Nanobody recognition of endonuclease III

A binder to this site on endonuclease III, a DNA repair enzyme, faces a mixed surface. Loops and helices present nonpolar side chains next to charged and polar ones, with backbone groups in between. The chemical problem is to cover the nonpolar parts without depriving the polar groups of the partners that water provides. No binder described here has been made or assayed; the structures and the binding effects are all computed.

Target sequence: MVLSKKHARKVLEEIIALYPDAVPSLNFKNHFELLIAVILSAQTTDAAVNKVTPALFAAYPRPKDLAKADLKDLESYISQIGLYRNKAKFLKGCSQQLVEHYNGQIPQTRKELESLSGVGRKTANVVMSVGFGLPAFAVDTHVSRICKHHNIVKQTASPLEVEKRVTEVLPPEEWLPAHQALIYFGREVCHPKNPECQKYPQLYEFD

Starting nanobody: QVQLQESGGGLVQPGGSLRLSCAASGTDEFLYYLGWYRQAPGKERELVASIYTGGAAKYAESVEGRFTISRDNVKNTLYLQMNSLKPEDTAMYYCRDFFGKSWGQGTQVTVSS

Modelled complex:
Amino acid sequence: MVLSKKHARKVLEEIIALYPDAVPSLNFKNHFELLIAVILSAQTTDAAVNKVTPALFAAYPRPKDLAKADLKDLESYISQIGLYRNKAKFLKGCSQQLVEHYNGQIPQTRKELESLSGVGRKTANVVMSVGFGLPAFAVDTHVSRICKHHNIVKQTASPLEVEKRVTEVLPPEEWLPAHQALIYFGREVCHPKNPECQKYPQLYEFD
Amino acid sequence: QVQLQESGGGLVQPGGSLRLSCAASGTDEFLYYLGWYRQAPGKERELVASIYTGGAAKYAESVEGRFTISRDNVKNTLYLQMNSLKPEDTAMYYCRDFFGKSWGQGTQVTVSS
């Protein structure tokens, strides 16, 4: 049974309170590195991405460098992560678009970001919120699982339905903290198997 | 590499105010999540306040309502406005870049009559 808006907000704010200093686990130094790292992170771990990005960013520090990259050379930098051939095409294509259409700058609107090769709604929302501090809420598997487990959304909710519900429930300034906290909570407490969420009775106390 | 430099500490009476600054220099790297820590003699360093690039801020319970964290992303400067200061606020105050894992050298705040 789905919680009221008020109760859903309380649960999310209690989870935020558990992780007041959460930061992204992906390594990046600027908006371009953030965009590339998030594209690479699709269906792979942040740890695996972090192993390849130091050498990758040393070889291709700017959009113009990746835009000109030899595809086989680019693949060699990322060959240990899943889907690396498609991801290499995305990195090169995305970088070509940044050079050709955006003067080498990372665009800030969701529509513009989603026009980039390899960039879907989740990636666009991460770049907007993490990179630019803009009001956006990215939904990954941790966020979706936790929102279902704690009855913030129905069990059949799509990622877009999760996004809409959380952005309805929380004020915009809490969206980035919530995204970060939910990822930490999902790794440490609300596991896919044998979730331990009942360690925190405050998540179940409504009044 | 980002270098952090605190300033604005000093001696102040109970009930007084100070404004701390932390200037970031070194590179044009993006600063994601910044904060103020403090360490009193004989105590562990504790988080005082933190702020994300988009302005979302959090405070330790002991300073909430009295301290205000803010940032200027154009100047790459972090601020802590400290009002209604108490002797218990006496500490070395440190600027922290959480994501880049950098610390400043600290600035001393002493609240005493």
């Amino acid at each position: 049974m789905v919680l009221s808006k008020k109760h859903a907000r309380k649960v999310l704010e209690e989870i935020i309170a558990l992780y007041p200093d959460a930061v992204p686990s992906l390594n990046f130094k600027n908006h371009f590195e953030l965009l590339i790292a998030v594209i690479l992170s699709a269906q792979t771990t942040d740890a695996a991405v972090n192993k390849v990005t130091p050498a990758l960013f040393a070889a291709y520090p700017r959009p113009k460098d990746l835009a000109k990259a030899d595809l086989k050379d680019l693949e060699s930098y990322i060959s240990q992560i899943g889907l690396y051939r498609n991801k290499a095409k995305f990195l090169k294509g995305c970088s070509q678009q940044l050079v050709e259409h955006y003067n080498g700058q990372i665009p800030q609107t969701r529509k513009e970001l989603e026009s980039l090769s390899g960039v879907g709604r989740k990636t666009a929302n991460v770049v907007m919120s993490v990179g630019f501090g803009l009001p956006a809420f990215a939904v990954d598997t941790h966020v979706s699982r936790i929102c279902k487990h704690h009855n913030i959304v129905k069990q059949t909710a799509s990622p877009l339905e999760v996004e809409k519900r959380v952005t309805e429930v929380l004020p915009p300034e809490e969206w980035l903290p919530a995204h970060q906290a939910l990822i930490y909570f999902g790794r440490e407490v609300c596991h896919p198997k044998n979730p331990e969420c009942q360690k925190y009775p405050q998540l179940y106390e409504f009044d | 590499q980002v270098q952090l430099q605190e300033s604005g500490g000093g001696l102040v009476q109970p009930g007084g105010s100070l404004r701390l600054s932390c200037a970031a220099s070194g590179t044009d790297e993006f600063l994601y999540y910044l904060g103020w820590y403090r360490q009193a003699p004989g105590k562990e360093r504790e988080l005082v306040a933190s702020i994300y690039t988009g302005g979302a801020a959090k405070y330790a319970e002991s300073v909430e309502g009295r301290f205000t964290i803010s940032r200027d992303n154009v100047k790459n400067t972090l601020y802590l406005q400290m009002n209604s200061l108490k002797p218990e606020d006496t500490a070395m105050y440190y600027c922290r870049d959480f994501f880049g894992k950098s610390w400043g050298q600290g600035t001393q705040v002493t609240v005493s009559s």

Residues are numbered sequentially along each chain, not by an antibody scheme. The nanobody approaches with its three binding loops, CDR1, CDR2 and CDR3. Each trial edits the parent, the best design up to that point.

1. F30N changes the binder's CDR1 Phe30, which lies against the target's Phe28, Asn30, His31 and Gly131 and shares a backbone hydrogen bond with its Lys29. For this variant, the predicted strength of binding shrinks sharply, and the edit is dropped. No reliable bound arrangement emerges. A small polar amide is probably a poor substitute for a ring covering this patch.

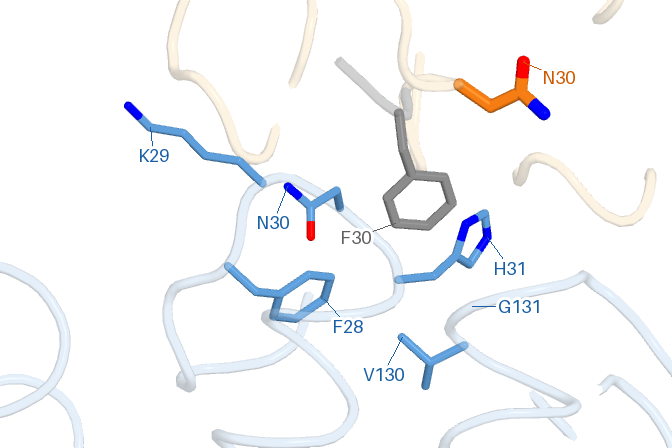
F30N, laid onto the parent's pose near target Phe28, Asn30, His31 and Gly131, with the old side chain gray, the new one orange and target residues blue. Each close-up shows one of several predicted models, with close polar atoms joined by dashes; the description keeps to bonds found in a majority of the models.

2. S50L replaces a CDR2 serine that only grazes the target's Pro20. The prediction is that S50L weakens binding, so serine stays. The complex cannot be placed with confidence. Leucine may crowd its neighbors, but there are no contacts to confirm this.

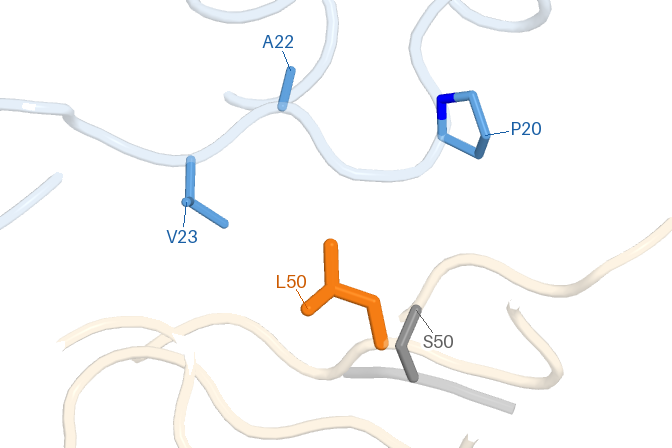
S50L beside target Pro20, Ala22 and Val23.

3. F99K alters CDR3, where the binder's Phe99 rests on the target's Val23, Pro24 and Phe28. Under F99K, the interface is predicted to become much stronger, and the variant becomes the parent. Lys99 keeps the contacts with Val23 and Phe28 and adds hydrogen bonds to the target backbone at Pro24 and Leu26. Lysine probably suits this loop because its hydrocarbon stem covers nonpolar surface while its ammonium tip serves carbonyl oxygens, which phenylalanine cannot do. CDR1 also shifts: the binder's Asp28 meets the target's Lys29, and its Glu29 now makes a backbone hydrogen bond with that lysine and touches the target's Asn30.

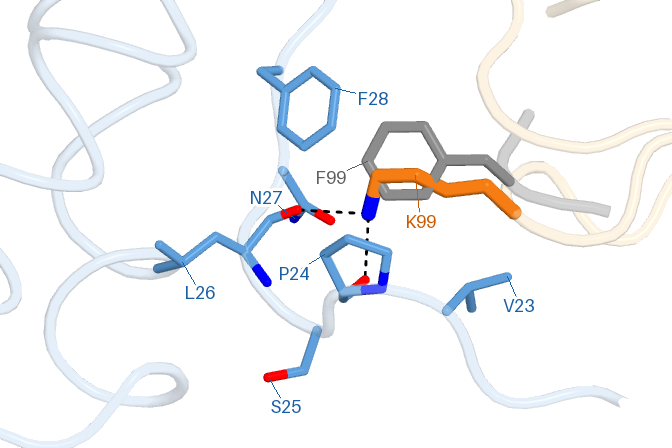
F99K with target Val23, Pro24, Leu26 and Phe28.

4. Y33S shortens the binder's CDR1 Tyr33, which hydrogen-bonds to the backbone of the target's Pro20 and leans on its Asp21 and Val23. In this variant, the computed bond with the target is weaker than in the parent, which is retained. Ser33 merely brushes Val23. Serine keeps a hydroxyl, but apparently lacks the reach to deliver it and the surface to replace the ring.

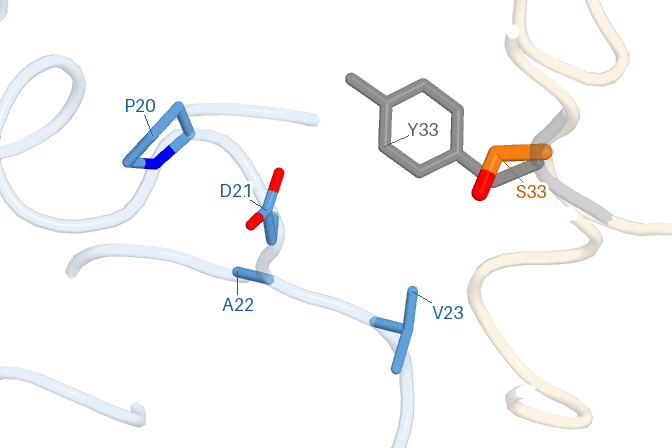
Y33S facing target Pro20, Asp21 and Val23.

5. G54L and F98V come together. The binder's Gly54, in CDR2, skims the target's Phe132 and Gly133, while its Phe98, in CDR3, lies on the target's Asp21. For the pair, the predicted strength of binding falls steeply, and neither edit is kept. The nanobody docks differently, with Leu54 on the target's Phe28, Asn30, His31 and Gly131, the patch that binder Phe30 covers in the parent, and Val98 on the target's Val23. The original fit may be unable to accommodate the pair, though the two effects cannot be separated.

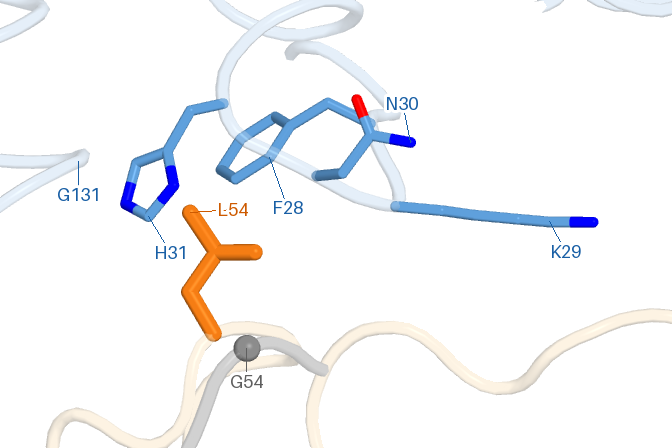
G54L near target Phe28, Asn30, His31 and Gly131, with the old binder laid onto the new pose.

6. Y33F and G54K remove the hydroxyl from the binder's Tyr33, which bonds to the target's Pro20 backbone, and add a long side chain at Gly54, beside the target's Phe132 and Gly133. The expectation is that they weaken binding greatly, and both are discarded. Phe33 still touches the target's Asp21 and Val23 but makes no hydrogen bond, and Lys54 meets its Gly133. The binder's Asp28 and Glu29 lose their hold on the target's Lys29 and Asn30. Either the missing hydroxyl or the added bulk could be responsible.

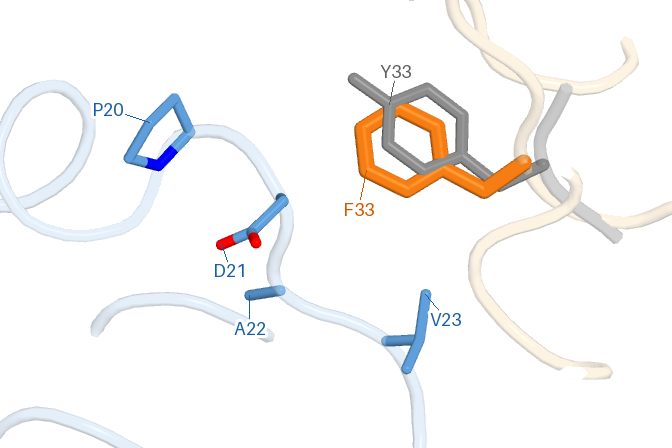
Y33F next to target Pro20, Asp21 and Val23.

7. F30Q and Y52L replace two binder rings: Phe30, on the patch around the target's Phe28 and His31, and CDR2 Tyr52, on the target's helical Leu176 and Pro177. Under these edits, the modelled interface becomes far weaker, and the parent stands. No dependable pose is found. The result resembles trial 1, which also puts an amide at position 30, but the leucine may contribute too.

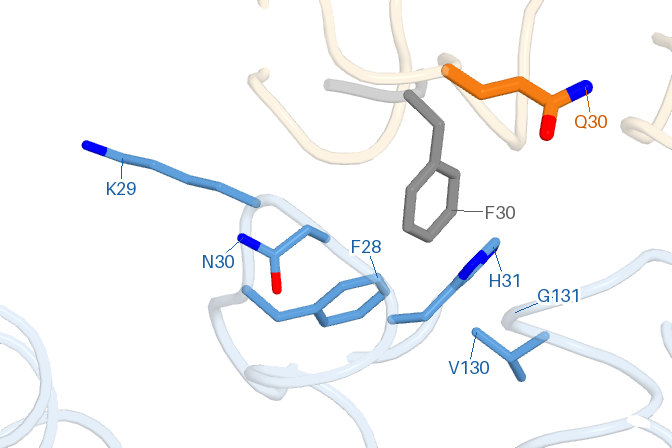
F30Q near target Phe28, Asn30, His31 and Gly131.

8. T53I changes a CDR2 threonine that makes only glancing contact with the target's Val130, Gly131 and Gly133. In this variant, the predicted bond with the target is stronger than in the parent, and the edit is carried forward. Ile53 settles against Gly133. Elsewhere, the binder's Glu29 gains hydrogen bonds to the side chain and backbone of the target's His31, and its Lys58 gains one to the target's Pro20 backbone, although Tyr52 leaves the target's Leu176. Isoleucine retains threonine's branching with a larger, wholly nonpolar surface, which plausibly fits the flat face that a glycine exposes.

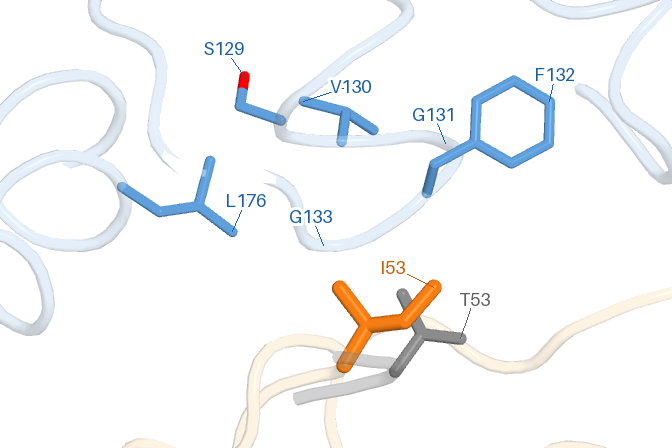
T53I beside target Val130, Gly131, Phe132 and Gly133.

9. Y52K replaces the binder's Tyr52, now resting on the target's Pro177. For this variant, the computed strength of binding shrinks, so tyrosine remains. Lys52 hydrogen-bonds to the target backbone at Pro20 and Ala22 but leaves Pro177. The binder's Lys58 loses its own bond to Pro20, while its Ala56 and Phe98 part from the target's Glu173 and Asp21, respectively. Unlike in trial 3, trading a ring for backbone hydrogen bonds does not pay, perhaps because the helix is uncovered and an existing bond is displaced.

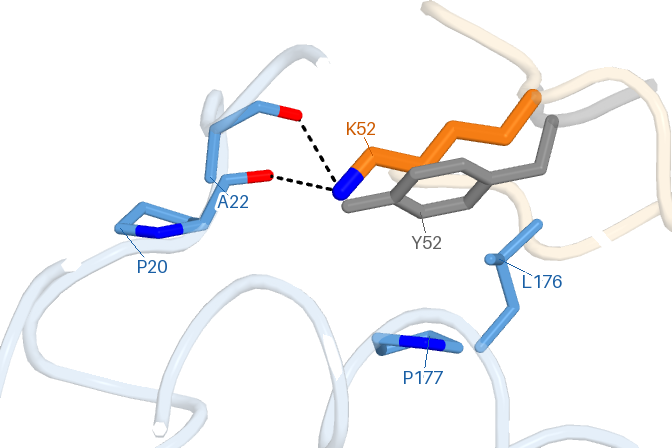
Y52K among target Pro20, Ala22, Leu176 and Pro177.

10. Y32P alters the binder's CDR1 Tyr32, which sits among the target's Val23, Pro24, Val130 and Leu176. The prediction is that Y32P weakens binding severely, and it is set aside. Pro32 scarcely reaches Val130, and the binder's Glu29 loses interactions with the target's Lys29, Asn30 and His31. Small gains at binder Phe30 and Tyr52 do not compensate. Proline probably leaves a nonpolar hollow empty, and its constrained backbone may also distort the loop.

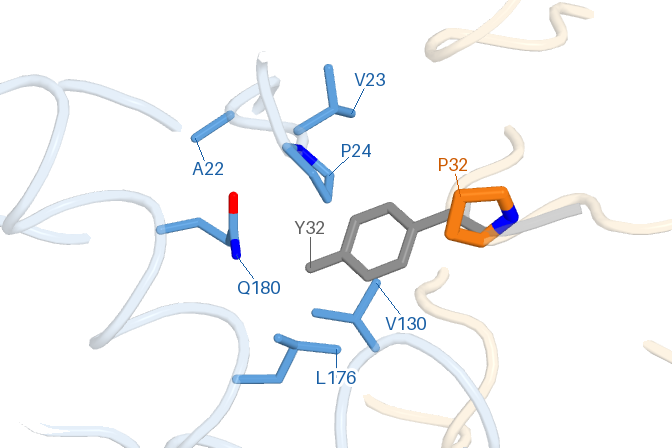
Y32P with target Val23, Pro24, Val130 and Leu176.

11. G54K, this time alone, adds a side chain to the binder's Gly54, which lightly touches the target's Gly133. Under G54K, the interface is expected to become much weaker, and glycine is kept. Lys54 contacts the target's Phe132 and Gly133, but binder Ile53 loses Gly133 and Lys58 loses its bond to the target's Pro20, even as Tyr52 regains the target's Leu176. Consistent with trials 5 and 6, this turn seems to need glycine's small size or its backbone freedom.

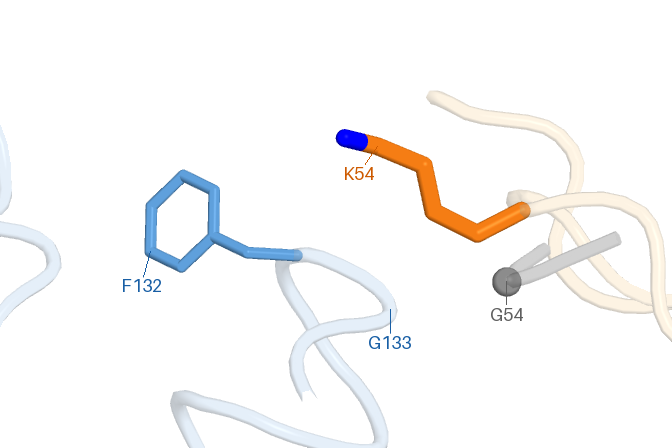
G54K against target Phe132 and Gly133.

12. F30I substitutes a branched aliphatic group for the binder's ring on the target's Phe28, Asn30, His31 and Gly131. In this variant, the modelled bond with the target is weaker than in the parent, and phenylalanine stays. Ile30 keeps all those partners, reaches the target's Leu34 and forms a backbone hydrogen bond with its Lys29, and CDR2 adds contacts too. However, the binder's Asp28 and Glu29 lose interactions with the target's Lys29 and Asn30. Nonpolar character seems to preserve docking where an amide does not, while a flat ring may seat the surrounding loop better.

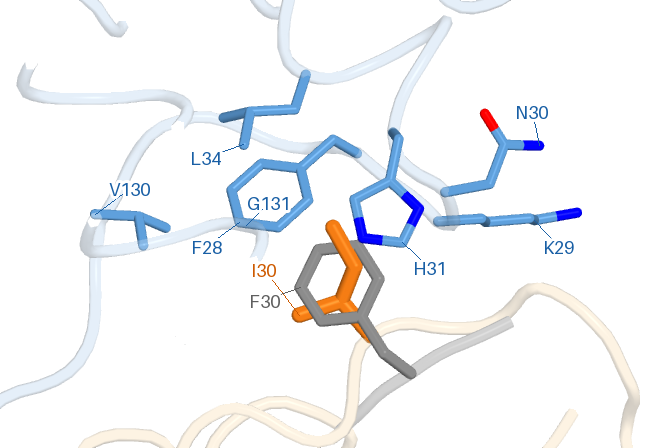
F30I amid target Phe28, Asn30, His31, Leu34 and Gly131.

13. Y32F and Y52W modify two binder tyrosines, the first among the target's Val23, Pro24, Val130 and Leu176, the second on its Pro177. For the pair, the predicted strength of binding grows, and both edits pass into the parent. Phe32 keeps its partners and adds the target's Gln180, while Trp52 spans both Leu176 and Pro177. Removing a hydroxyl may suit a largely nonpolar hollow, and the broader indole may cover the helix better, but neither edit can be credited alone.

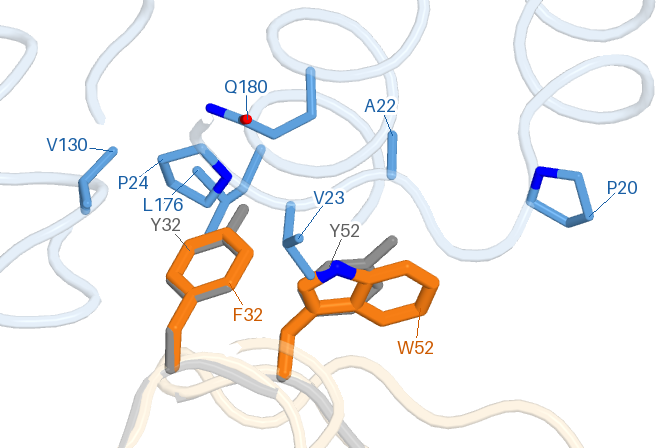
Y32F and Y52W with target Val23, Pro24, Val130, Leu176 and Gln180.

14. I53T returns threonine to the binder position where isoleucine now lies against the target's Phe132 and Gly133. The calculation suggests that I53T weakens binding greatly, so isoleucine is retained. Thr53 holds only Gly133. Hydrogen bonds disappear between binder Glu29 and target Lys29, and between binder Lys58 and target Pro20. Binder Tyr33 switches its bond from the target's Asp21 to Pro20, and Trp52 picks up the target's Gln180. Together with trial 8, this suggests that nonpolar bulk here helps position the wider interface.

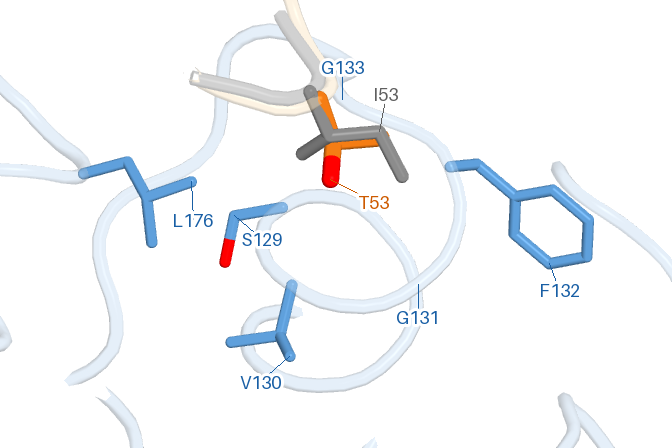
I53T next to target Gly131, Phe132 and Gly133.

15. F32W and W52Y enlarge the binder's ring in the hollow by the target's Val130 and shrink the one on its Leu176 and Pro177. Under these edits, the predicted interface becomes far weaker, and neither is adopted. Both rings keep their partners, and Trp32 even hydrogen-bonds to the Val130 backbone, but the binder's Asp28 and Glu29 lose interactions with the target's Lys29 and Asn30. The local contacts do not explain so large a drop. An oversized ring may displace CDR1, though the change at position 52 could also matter.

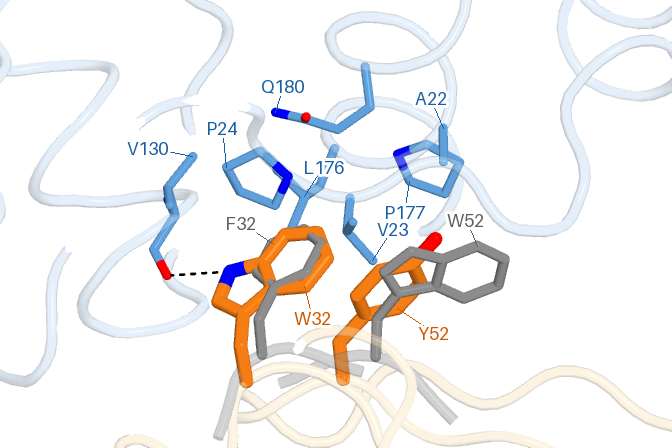
F32W and W52Y near target Val23, Val130, Leu176 and Pro177.

16. E29W and Y33F both affect CDR1. The binder's Glu29 hydrogen-bonds to the target's Lys29 backbone and His31 and touches its Asn30, while Tyr33 now hydrogen-bonds to the target's Asp21. In this variant, the computed bond with the target is much weaker than in the parent, which is unchanged. Trp29 simply leans on the target's Lys29, and Phe33 keeps its contacts with Asp21 and Val23 but no hydrogen bond. The loss of polar pairing is the likely cause, although each edit's share is unknown.

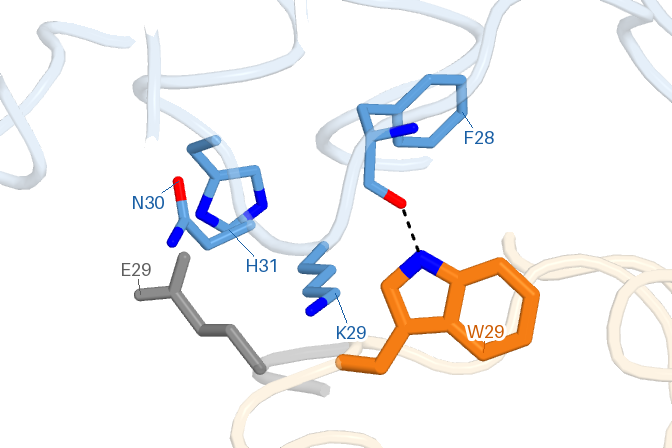
E29W beside target Lys29, Asn30 and His31.

17. E29S changes only the binder's Glu29, with its links to the target's Lys29, Asn30 and His31. For this variant, the predicted strength of binding shrinks, and glutamate stays. Ser29 just grazes Lys29, and the binder's Asp28 loses that residue as well. Serine is polar, but it probably lacks the length and the carboxylate needed to engage His31.

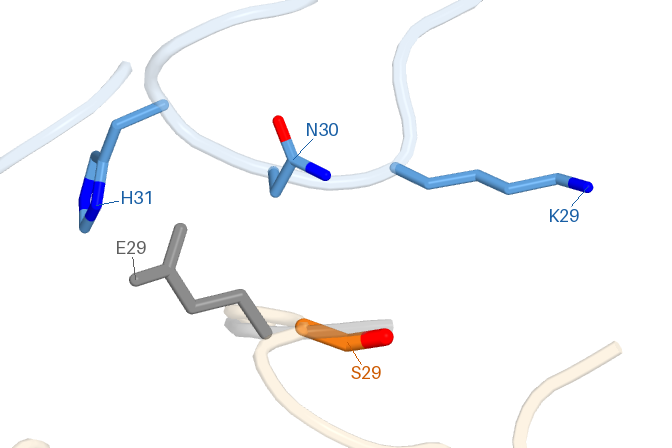
E29S with target Lys29, Asn30 and His31.

The best design overall is the parent formed in trial 13, carrying Y32F, Y52W, T53I and F99K. It is predicted to bind far better than the starting nanobody, and its interface is modelled with confidence.

Final nanobody: QVQLQESGGGLVQPGGSLRLSCAASGTDEFLFYLGWYRQAPGKERELVASIWIGGAAKYAESVEGRFTISRDNVKNTLYLQMNSLKPEDTAMYYCRDFKGKSWGQGTQVTVSS

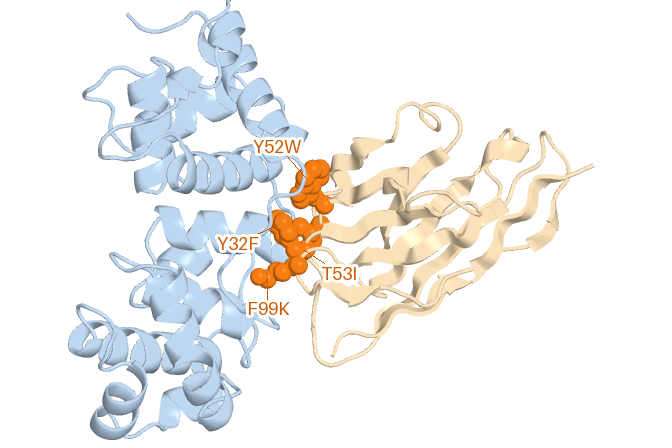
The whole final complex, with the target pale blue, the binder pale orange and the side chains that differ from the start as orange spheres.

The predictions favor a nonpolar center bordered by well-placed polar groups. The center uses binder Phe30 on the target's Phe28 and His31 patch, Phe32 in the hollow formed by its Val23, Pro24, Val130 and Leu176, Trp52 over its Leu176 and Pro177, and Ile53 against its Phe132 and Gly133. The choices at positions 32 and 52 are supported as a pair.

At the border, the predictions favor binder Lys99 reaching the target backbone at Pro24 and Leu26, Glu29 pairing with the target's His31, and Tyr33 offering both ring and hydroxyl near its Asp21. Binder Lys58, never edited, ends up bonded to the target's Pro20 backbone and in a salt bridge with Asp21.

They disfavor amides or isoleucine at binder position 30, proline at 32, serine at 29 or 33, leucine at 50, lysine at 52, threonine at 53 and bulky replacements for Gly54. Added contacts are not enough: several variants gain them locally yet are predicted to bind less well, with CDR1 loosened from the target's Lys29 and Asn30 or Lys58 detached from its Pro20.